# Nanobody mutations against a ChrR-like cupin domain

The target was a ChrR-like cupin domain-containing protein from Rhodobacterales.

Target sequence: MKKPLAITLLLMAGAAIAETTDIQLLSTDDLDWTQTSEGVAFAALKGDRFAEPYQAMVRLPAGTVSPPHVKTANMYGVLLQGEMIHYAINEDPETVRKIGPGSFYAIAGGLAHTSACVSETPCLAYLYQDGAFDFNLISN

Starting nanobody, numbered sequentially along the chain: EVQLVESGGGLVQAGGSLRLSCVASGITVSERYLAWYRQPPGNERDWVATIVPGLILYADSVKGRFTVSRDNAKNTLYLQMNSLEPEDTATYYCWDQETNIWGQGTLVTVSS

The predicted pose of the binder on its target:
């Protein structure tokens, strides 16, 4: 009998590769968006933002301004679309530089700040926090 | 329950001025995060300006020409539009950020 082992190779090539891959690929159409009451949306990439360090895409409508707040974890972002400002409570927002697509930003945990989408189109960012998401309003 | 009603739109010549009103009910304007947007004919809705406690932000295309203000006694948000250009032709909407409620809009037409 000849070696008709083509069946083994077909099974190994298709099924084995798919079952063992650790590569995650998400297109923009694969993102699963969850809207918050403030109009900000999150799409999870890695981790549960309510329980652990996480990565997400975040989308803000144009003209959205966060209330003054503190987050417990450090926040790191890369802006992908739109223009944003981020400023500490004691800064004058008229003097804060706008950032555009490709910009990196970092906001230390415990820093009281405001963020705003100041472009005529929505803002989209990749976001990493080294702890769980929270949002703690402050009064001046 | 929350309602926003815009008014004051109309036809105006280029270079002219117009004041829009947004009367609110079910909320008080004094402490709200409120915004003006506009939708040019055949286009998407564009951000114009946002007012929050202690801060007013303007889109670059209107900065220096448009002014947002509130009248707390009348529970009304205003948009004063000066130096109008044909490109300002649009339906103007006010928006409440917390509830994501829009008004019905008021049409502004700027003729050359």
């Amino acid at each position: 009998m000849k070696k008709p082992l083509a069946i083994t190779l077909l099974l190994m090539a298709g099924a084995a590769i798919a079952e063992t891959t650790d590569i995650q690929l998400l297109s923009t159409d694969d993102l699963d968006w969850t809207q918050t009451s403030e109009g900000v949306a999150f799409a999870a990439l890695k981790g549960d933002r309510f329980a652990e360090p996480y990565q997400a895409m975040v989308r803000l409508p144009a003209g959205t301004v966060s209330p003054p707040h503190v987050k417990t974890a450090n926040m790191y972002g890369v802006l992908l679309q739109g223009e944003m400002i981020h400023y500490a409570i004691n800064e004058d927002p008229e003097t804060v530089r706008k950032i555009g697509p490709g910009s990196f930003y970092a906001i230390a945990g415990g820093l009281a700040h405001t963020s705003a989408c100041v472009s005529e189109t929505p803002c989209l960012a990749y976001l990493y926090q080294d702890g769980a998401f929270d949002f703690n309003l402050i009064s001046n | 329950e929350v309602q926003l009603v815009e008014s004051g739109g109309g036809l105006v010549q280029a270079g002219g001025s117009l004041r829009l009103s947004c009367v609110a009910s079910g909320i008080t304007v004094s402490e709200r995060y409120l915004a003006w947007y506009r939708q040019p004919p055949g286009n998407e809705r564009d951000w114009v300006a946002t007012i929050v406690p202690g801060l007013i932000l303007y889109a670059d295309s209107v900065k220096g020409r448009f002014t947002v203000s509130r009248d707390n006694a009348k529970n009304t948000l205003y948009l004063q539009m000066n130096s109008l250009e044909p490109e300002d032709t649009a339906t103007y909407y006010c928006w409440d950020q917390e509830t994501n409620i829009w008004g019905q809009g008021t049409l502004v037409t700027v003729s050359s």

All structures and binding outcomes described here were computed, not measured.

## V52S/L57S/A59V/E98L

Computed binding fell sharply from the starting level with V52S/L57S/A59V/E98L. In the binder's CDR2, V52, L57 and A59 had rested against target V65, V118 and E120, respectively, while E98 in CDR3 had grazed target S37. The serines may have weakened the nonpolar contacts, but the candidate could not be placed reliably on the target.

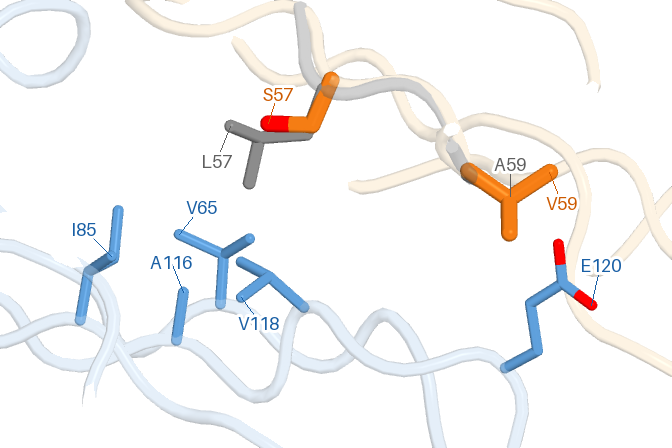
L57S/A59V laid onto the earlier pose near target V118 and E120, with old side chains gray, new ones orange and target residues blue. In every panel, a dashed line is a polar contact in that particular model; the description keeps to bonds found in a majority of the models.

## S30D/V52P/Q97M

S30D/V52P/Q97M sent computed binding far down, leaving no dependable complex. Binder Q97 in CDR3 had lain against target T64 and hydrogen-bonded to the backbone of target V65, a bond methionine is poorly equipped to replace. Proline may also have distorted CDR2, whereas S30 in CDR1 had no lasting contact to lose.

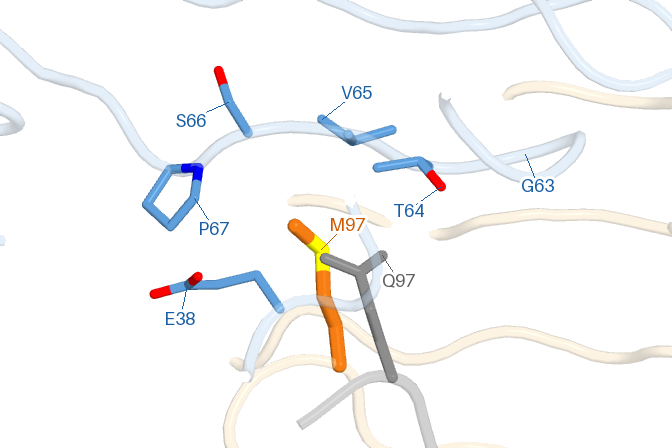
Q97M beside target T64 and V65.

## E31D/Y33H/Q97M

A large drop in computed binding followed E31D/Y33H/Q97M. In the binder's CDR1, E31 had made no consistent contact, but Y33 had covered target V65 and P67. The smaller, more polar histidine perhaps suited that nonpolar patch less well, although the pose was uncertain and Q97 had also been replaced.

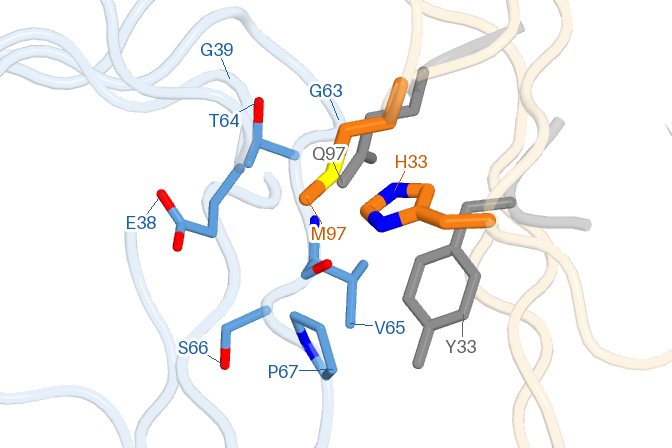
Y33H/Q97M near target T64, V65 and P67.

## Y33F/T50I/A59S

With Y33F/T50I/A59S, computed binding went down steeply and no clear binding mode emerged. Binder T50 in CDR2 had hydrogen-bonded to the backbone of target G63, which an isoleucine side chain cannot do. Phenylalanine kept the ring at binder position 33 but lacked the hydroxyl. Either loss, or the serine at 59, could have mattered.

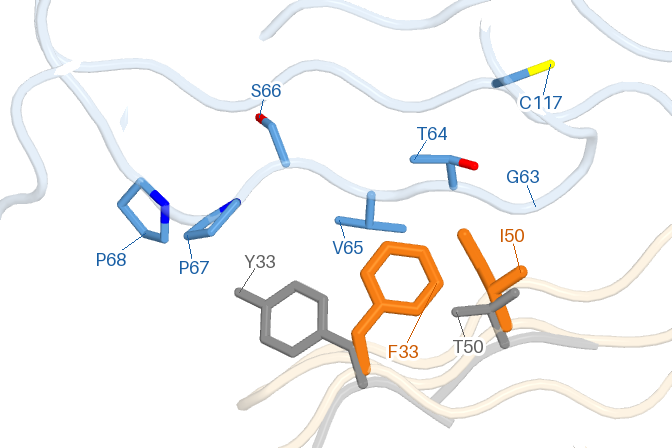
Y33F/T50I superimposed on the earlier pose, with target G63, V65 and P67.

## Y33K/T50F/L57A/Q97I

Y33K/T50F/L57A/Q97I greatly lowered computed binding. It removed the binder side chains that had bonded to the target backbone at G63 and V65, exchanged an aromatic ring for a charge, and shortened the leucine facing target V118. Without a trustworthy pose, the new contacts remained unknown.

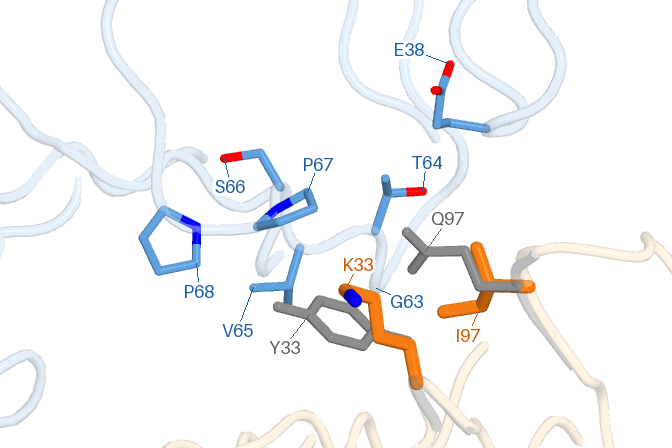
Y33K/Q97I laid onto the earlier pose beside target T64, V65 and P67.

## Y33L/L57Q/A59V

Computed binding was much lower for Y33L/L57Q/A59V, whose position on the target was unresolved. Leucine lacked the flat face that binder Y33 had offered target V65 and P67, and glutamine was plausibly a poorer partner than leucine for nonpolar target V118.

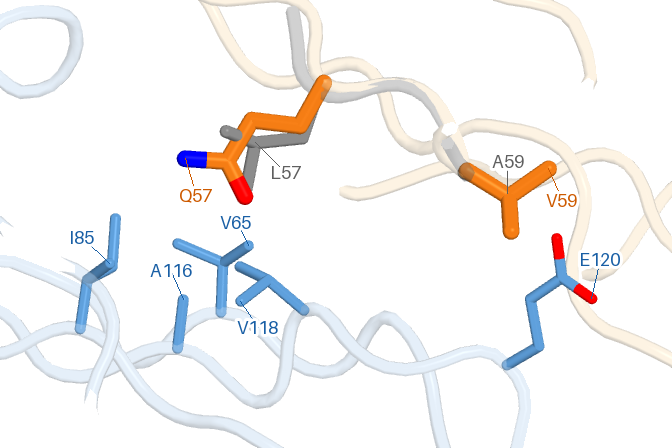
L57Q/A59V overlaid on the earlier pose near target V118 and E120.

## L57M/W95I

The pair L57M/W95I brought computed binding down heavily and gave no reliable complex. Binder W95 in CDR3 had only brushed target T64, and methionine preserved the nonpolar character of position 57. The old contacts therefore did not readily explain so large a loss.

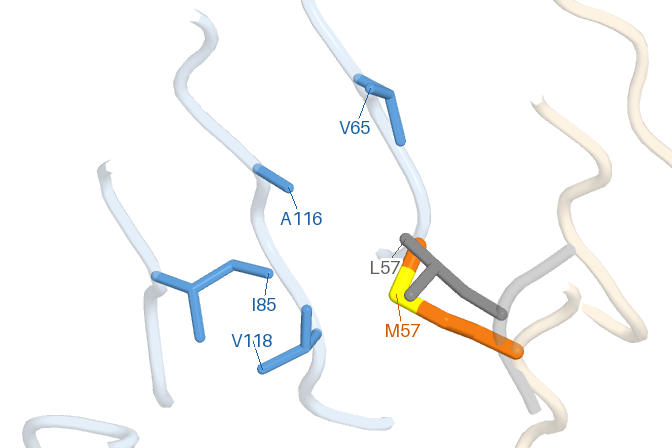
L57M among target V65, I85, A116 and V118.

## V29I/Q97M/E98D

Computed binding went down with V29I/Q97M/E98D. Binder M97 only skimmed target S37, E38, T64 and V65, giving up glutamine's closer fit and its hydrogen bond to the target backbone. That was a plausible cause, although binder D98 also lost a faint contact with target S37. Binder position 29 stayed unengaged.

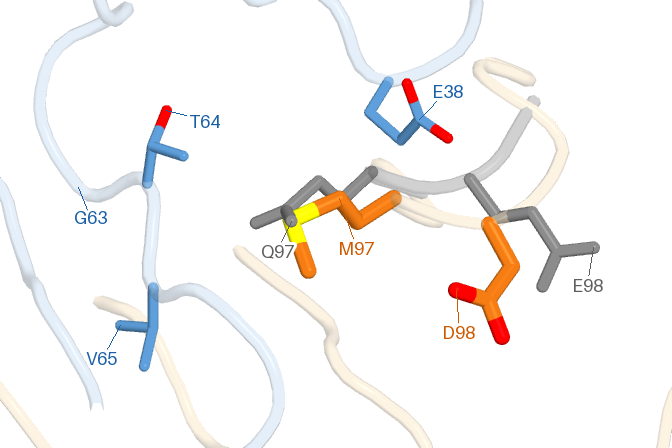
Q97M/E98D with target E38, T64 and V65.

## L55F/I56Y

L55F/I56Y reduced computed binding, so the starting nanobody remained the working design. In CDR2, F55 met target P93 as leucine had, and Y56 grazed target E94 as isoleucine had. In the binder's framework, W47 gained a backbone-to-backbone hydrogen bond with target E120, but D46 came close to that same acidic residue. These mixed changes offered no clear explanation.

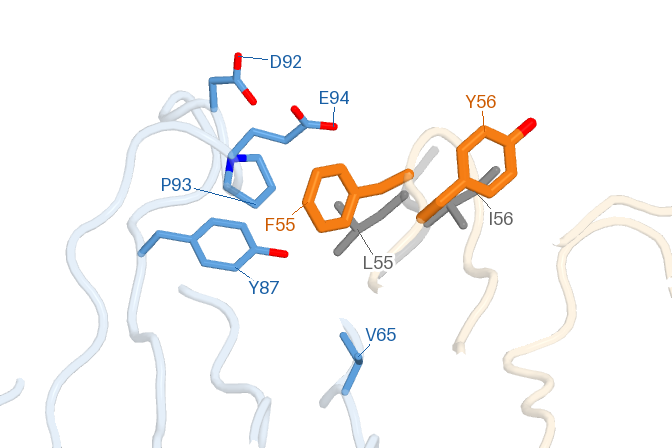
L55F/I56Y near target Y87, P93 and E94.

## T28S/S30K/V52A/E98Q

Computed binding went up with T28S/S30K/V52A/E98Q, which became the working design. Binder A52 barely reached target V65, but binder L55 now settled against that valine, and W47 gained the backbone hydrogen bond with target E120. The smaller alanine may have let the surfaces fit differently, though its effect was not isolated. Binder position 98 exchanged a light touch on target S37 for one on E38, and the two CDR1 positions remained without lasting contacts.

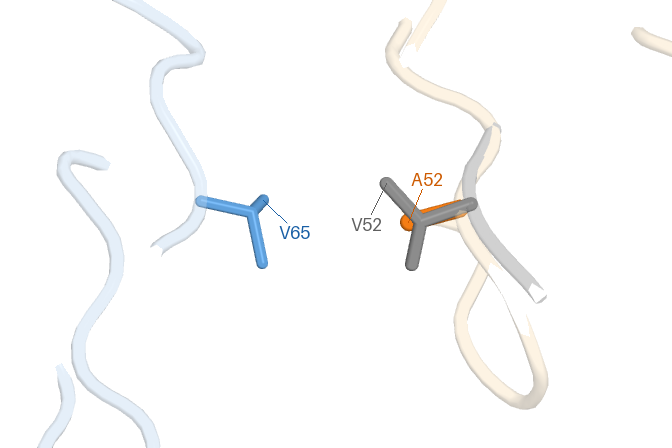
V52A beside target V65.

## T50N/Q98T

Against the new working design, T50N/Q98T cut computed binding sharply. Binder N50 retained the hydrogen bond to the backbone of target G63, and T98 merely brushed target S37 in place of E38. The contacts did not account for the fall, but keeping that bond was evidently not enough.

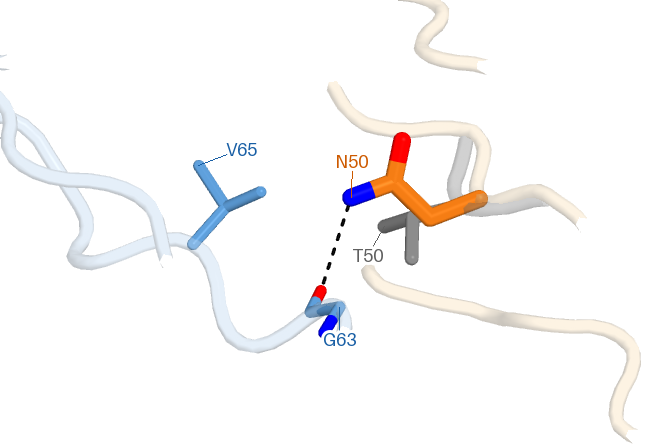
T50N with target G63 and V65.

## L57I/A59R

A decline in computed binding accompanied L57I/A59R. Binder R59 formed a salt bridge with target E120, I57 reached target G63 as well as V118, and binder T50 and A52 gained packing. However, target E120 lost its hydrogen bonds to binder W47 and S61. Those losses may have outweighed the attractive charge pair.

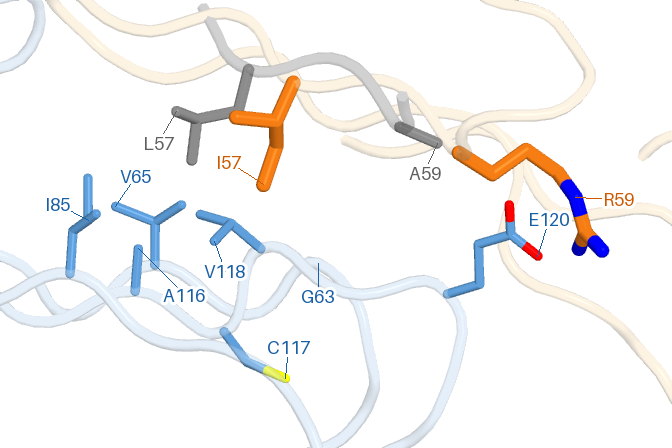
L57I/A59R near target G63, V118 and E120.

## Y33V/L55A/A59L/Q97I

Y33V/L55A/A59L/Q97I drove computed binding far down, with no credible pose. Binder Y33 and L55 had together covered target V65, P67 and P93, and both became smaller. Reduced nonpolar coverage may have compounded the loss of the hydrogen-bonding amide of binder Q97.

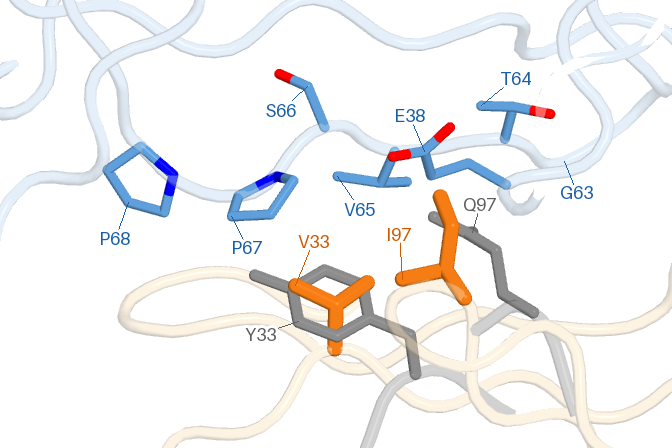
Y33V/Q97I beside target T64, V65 and P67.

## Y33L/L57Q/W95D/N100D

Computed binding dropped steeply with Y33L/L57Q/W95D/N100D. In CDR3, W95 had lightly touched target E38 and T64, and N100 had skimmed target Q35, S37 and G39. The new aspartates may have been repelled by target E38, but the pose was uncertain and binder Y33 and L57 were also gone.

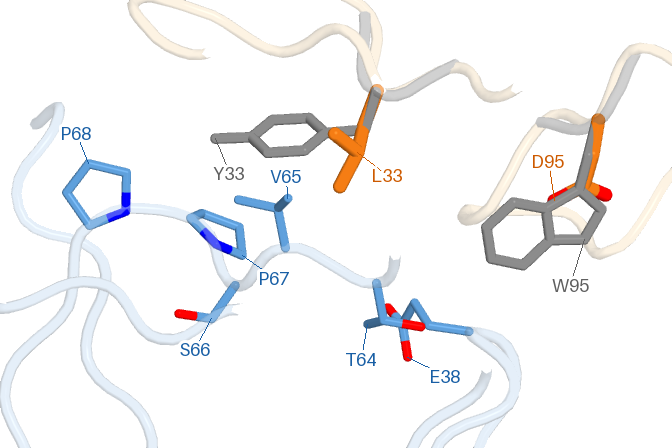
Y33L/W95D laid onto the earlier pose near target E38, T64, V65 and P67.

## I56R/A59D

I56R/A59D raised computed binding and was carried into the working design. Binder R56 found no consistent partner, and D59 lay against target E120 despite their like charges. Elsewhere, binder Y37, D46 and W95 gained packing against target A62, E120 and P61, respectively. Binder L57 loosened from target V118, and S61 lost its hydrogen bond to target E120. The mutated residues' own contacts did not explain the rise, which may have reflected this wider adjustment.

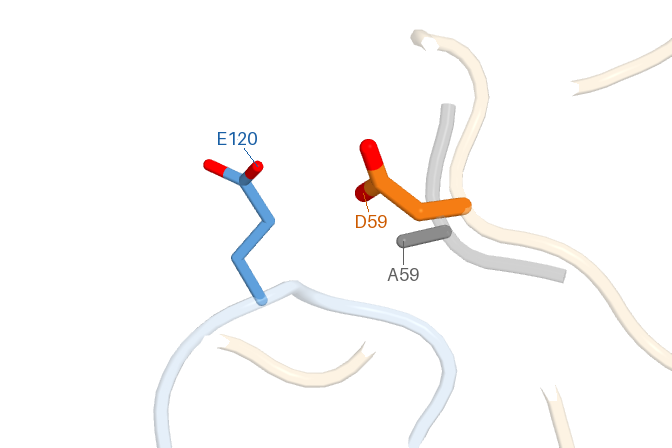
A59D beside target E120.

## Y33N/L55N/L57F/D59N

With Y33N/L55N/L57F/D59N, computed binding fell far below that of the working design, and the complex was poorly defined. Polar asparagines at binder positions 33 and 55 were probably ill suited to target V65, P67 and P93. The effects of the larger ring at 57 and the neutral amide at 59 could not be separated from theirs.

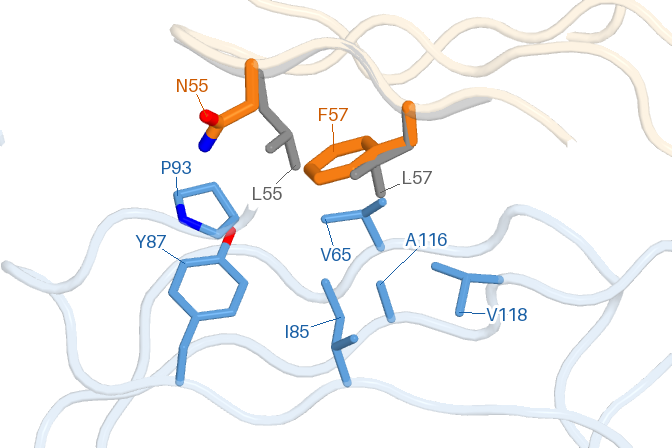
L55N/L57F superimposed on the earlier pose, with target V65, P93 and V118.

## E31D/D59A/T99S

Computed binding rose with E31D/D59A/T99S, and all three mutations were kept. Restoring binder A59 preserved contact with target E120 while removing a like charge. Binder S61 regained its hydrogen bond to that glutamate, although D46 no longer packed against it. Binder positions 31 and 99 had no lasting contacts before or after, so relief of repulsion was a plausible but unproven explanation.

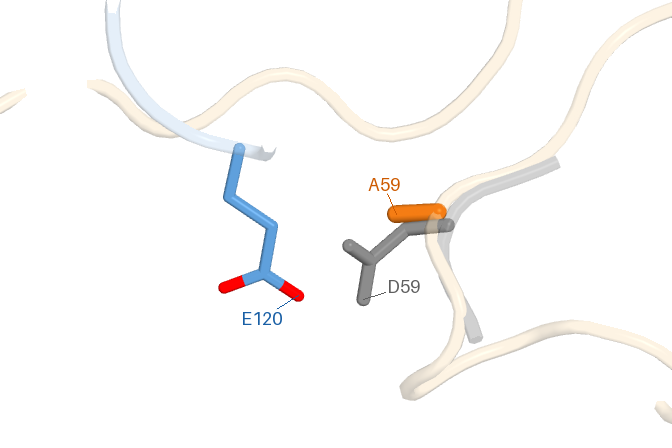
D59A beside target E120.

## The final design and what the predictions favored

The last candidate was the best overall. It carried T28S/S30K/E31D/V52A/I56R/E98Q/T99S, had a confidently predicted interface, and stood far above the start in computed binding.

Final sequence: EVQLVESGGGLVQAGGSLRLSCVASGISVKDRYLAWYRQPPGNERDWVATIAPGLRLYADSVKGRFTVSRDNAKNTLYLQMNSLEPEDTATYYCWDQQSNIWGQGTLVTVSS

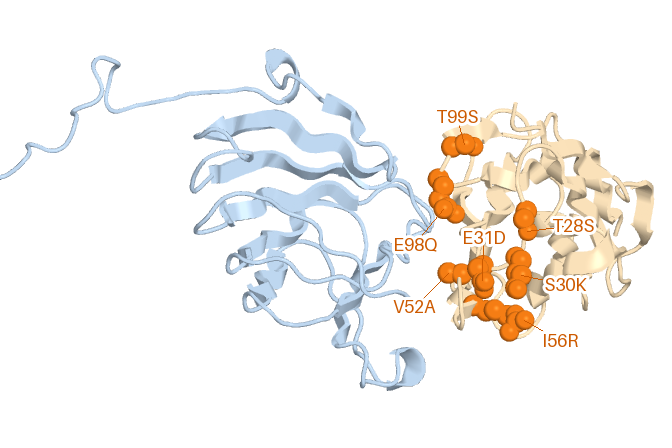
The whole final complex, with the target pale blue, the binder pale orange and side chains differing from the start as orange spheres.

The predictions favored nonpolar cover for the target's valines and prolines: aromatic binder Y33 over V65 and P67, aliphatic L55 over V65 and P93, and W95 against P61. They also favored keeping binder Y37, T50 and Q97, whose polar groups bonded to the target backbone at A62, G63 and V65.

The framework supplied much of the remaining interface, although it was never mutated. The broad ring of binder W47 spanned target A62, G63 and V118 through E120, binder D60 formed a salt bridge with target K98, and binder S61 hydrogen-bonded to target E120.

Small side chains were preferred in the best design at binder positions 52 and 59, and adding a salt bridge at 59 was not sufficient to raise computed binding. Every candidate that replaced binder Y33, T50, L55, L57, W95 or Q97 lost computed binding, though always alongside other mutations. The predictions thus favored leaving those residues intact, avoiding polar replacements over the nonpolar patch, and preserving the hydrogen bonds to target E120.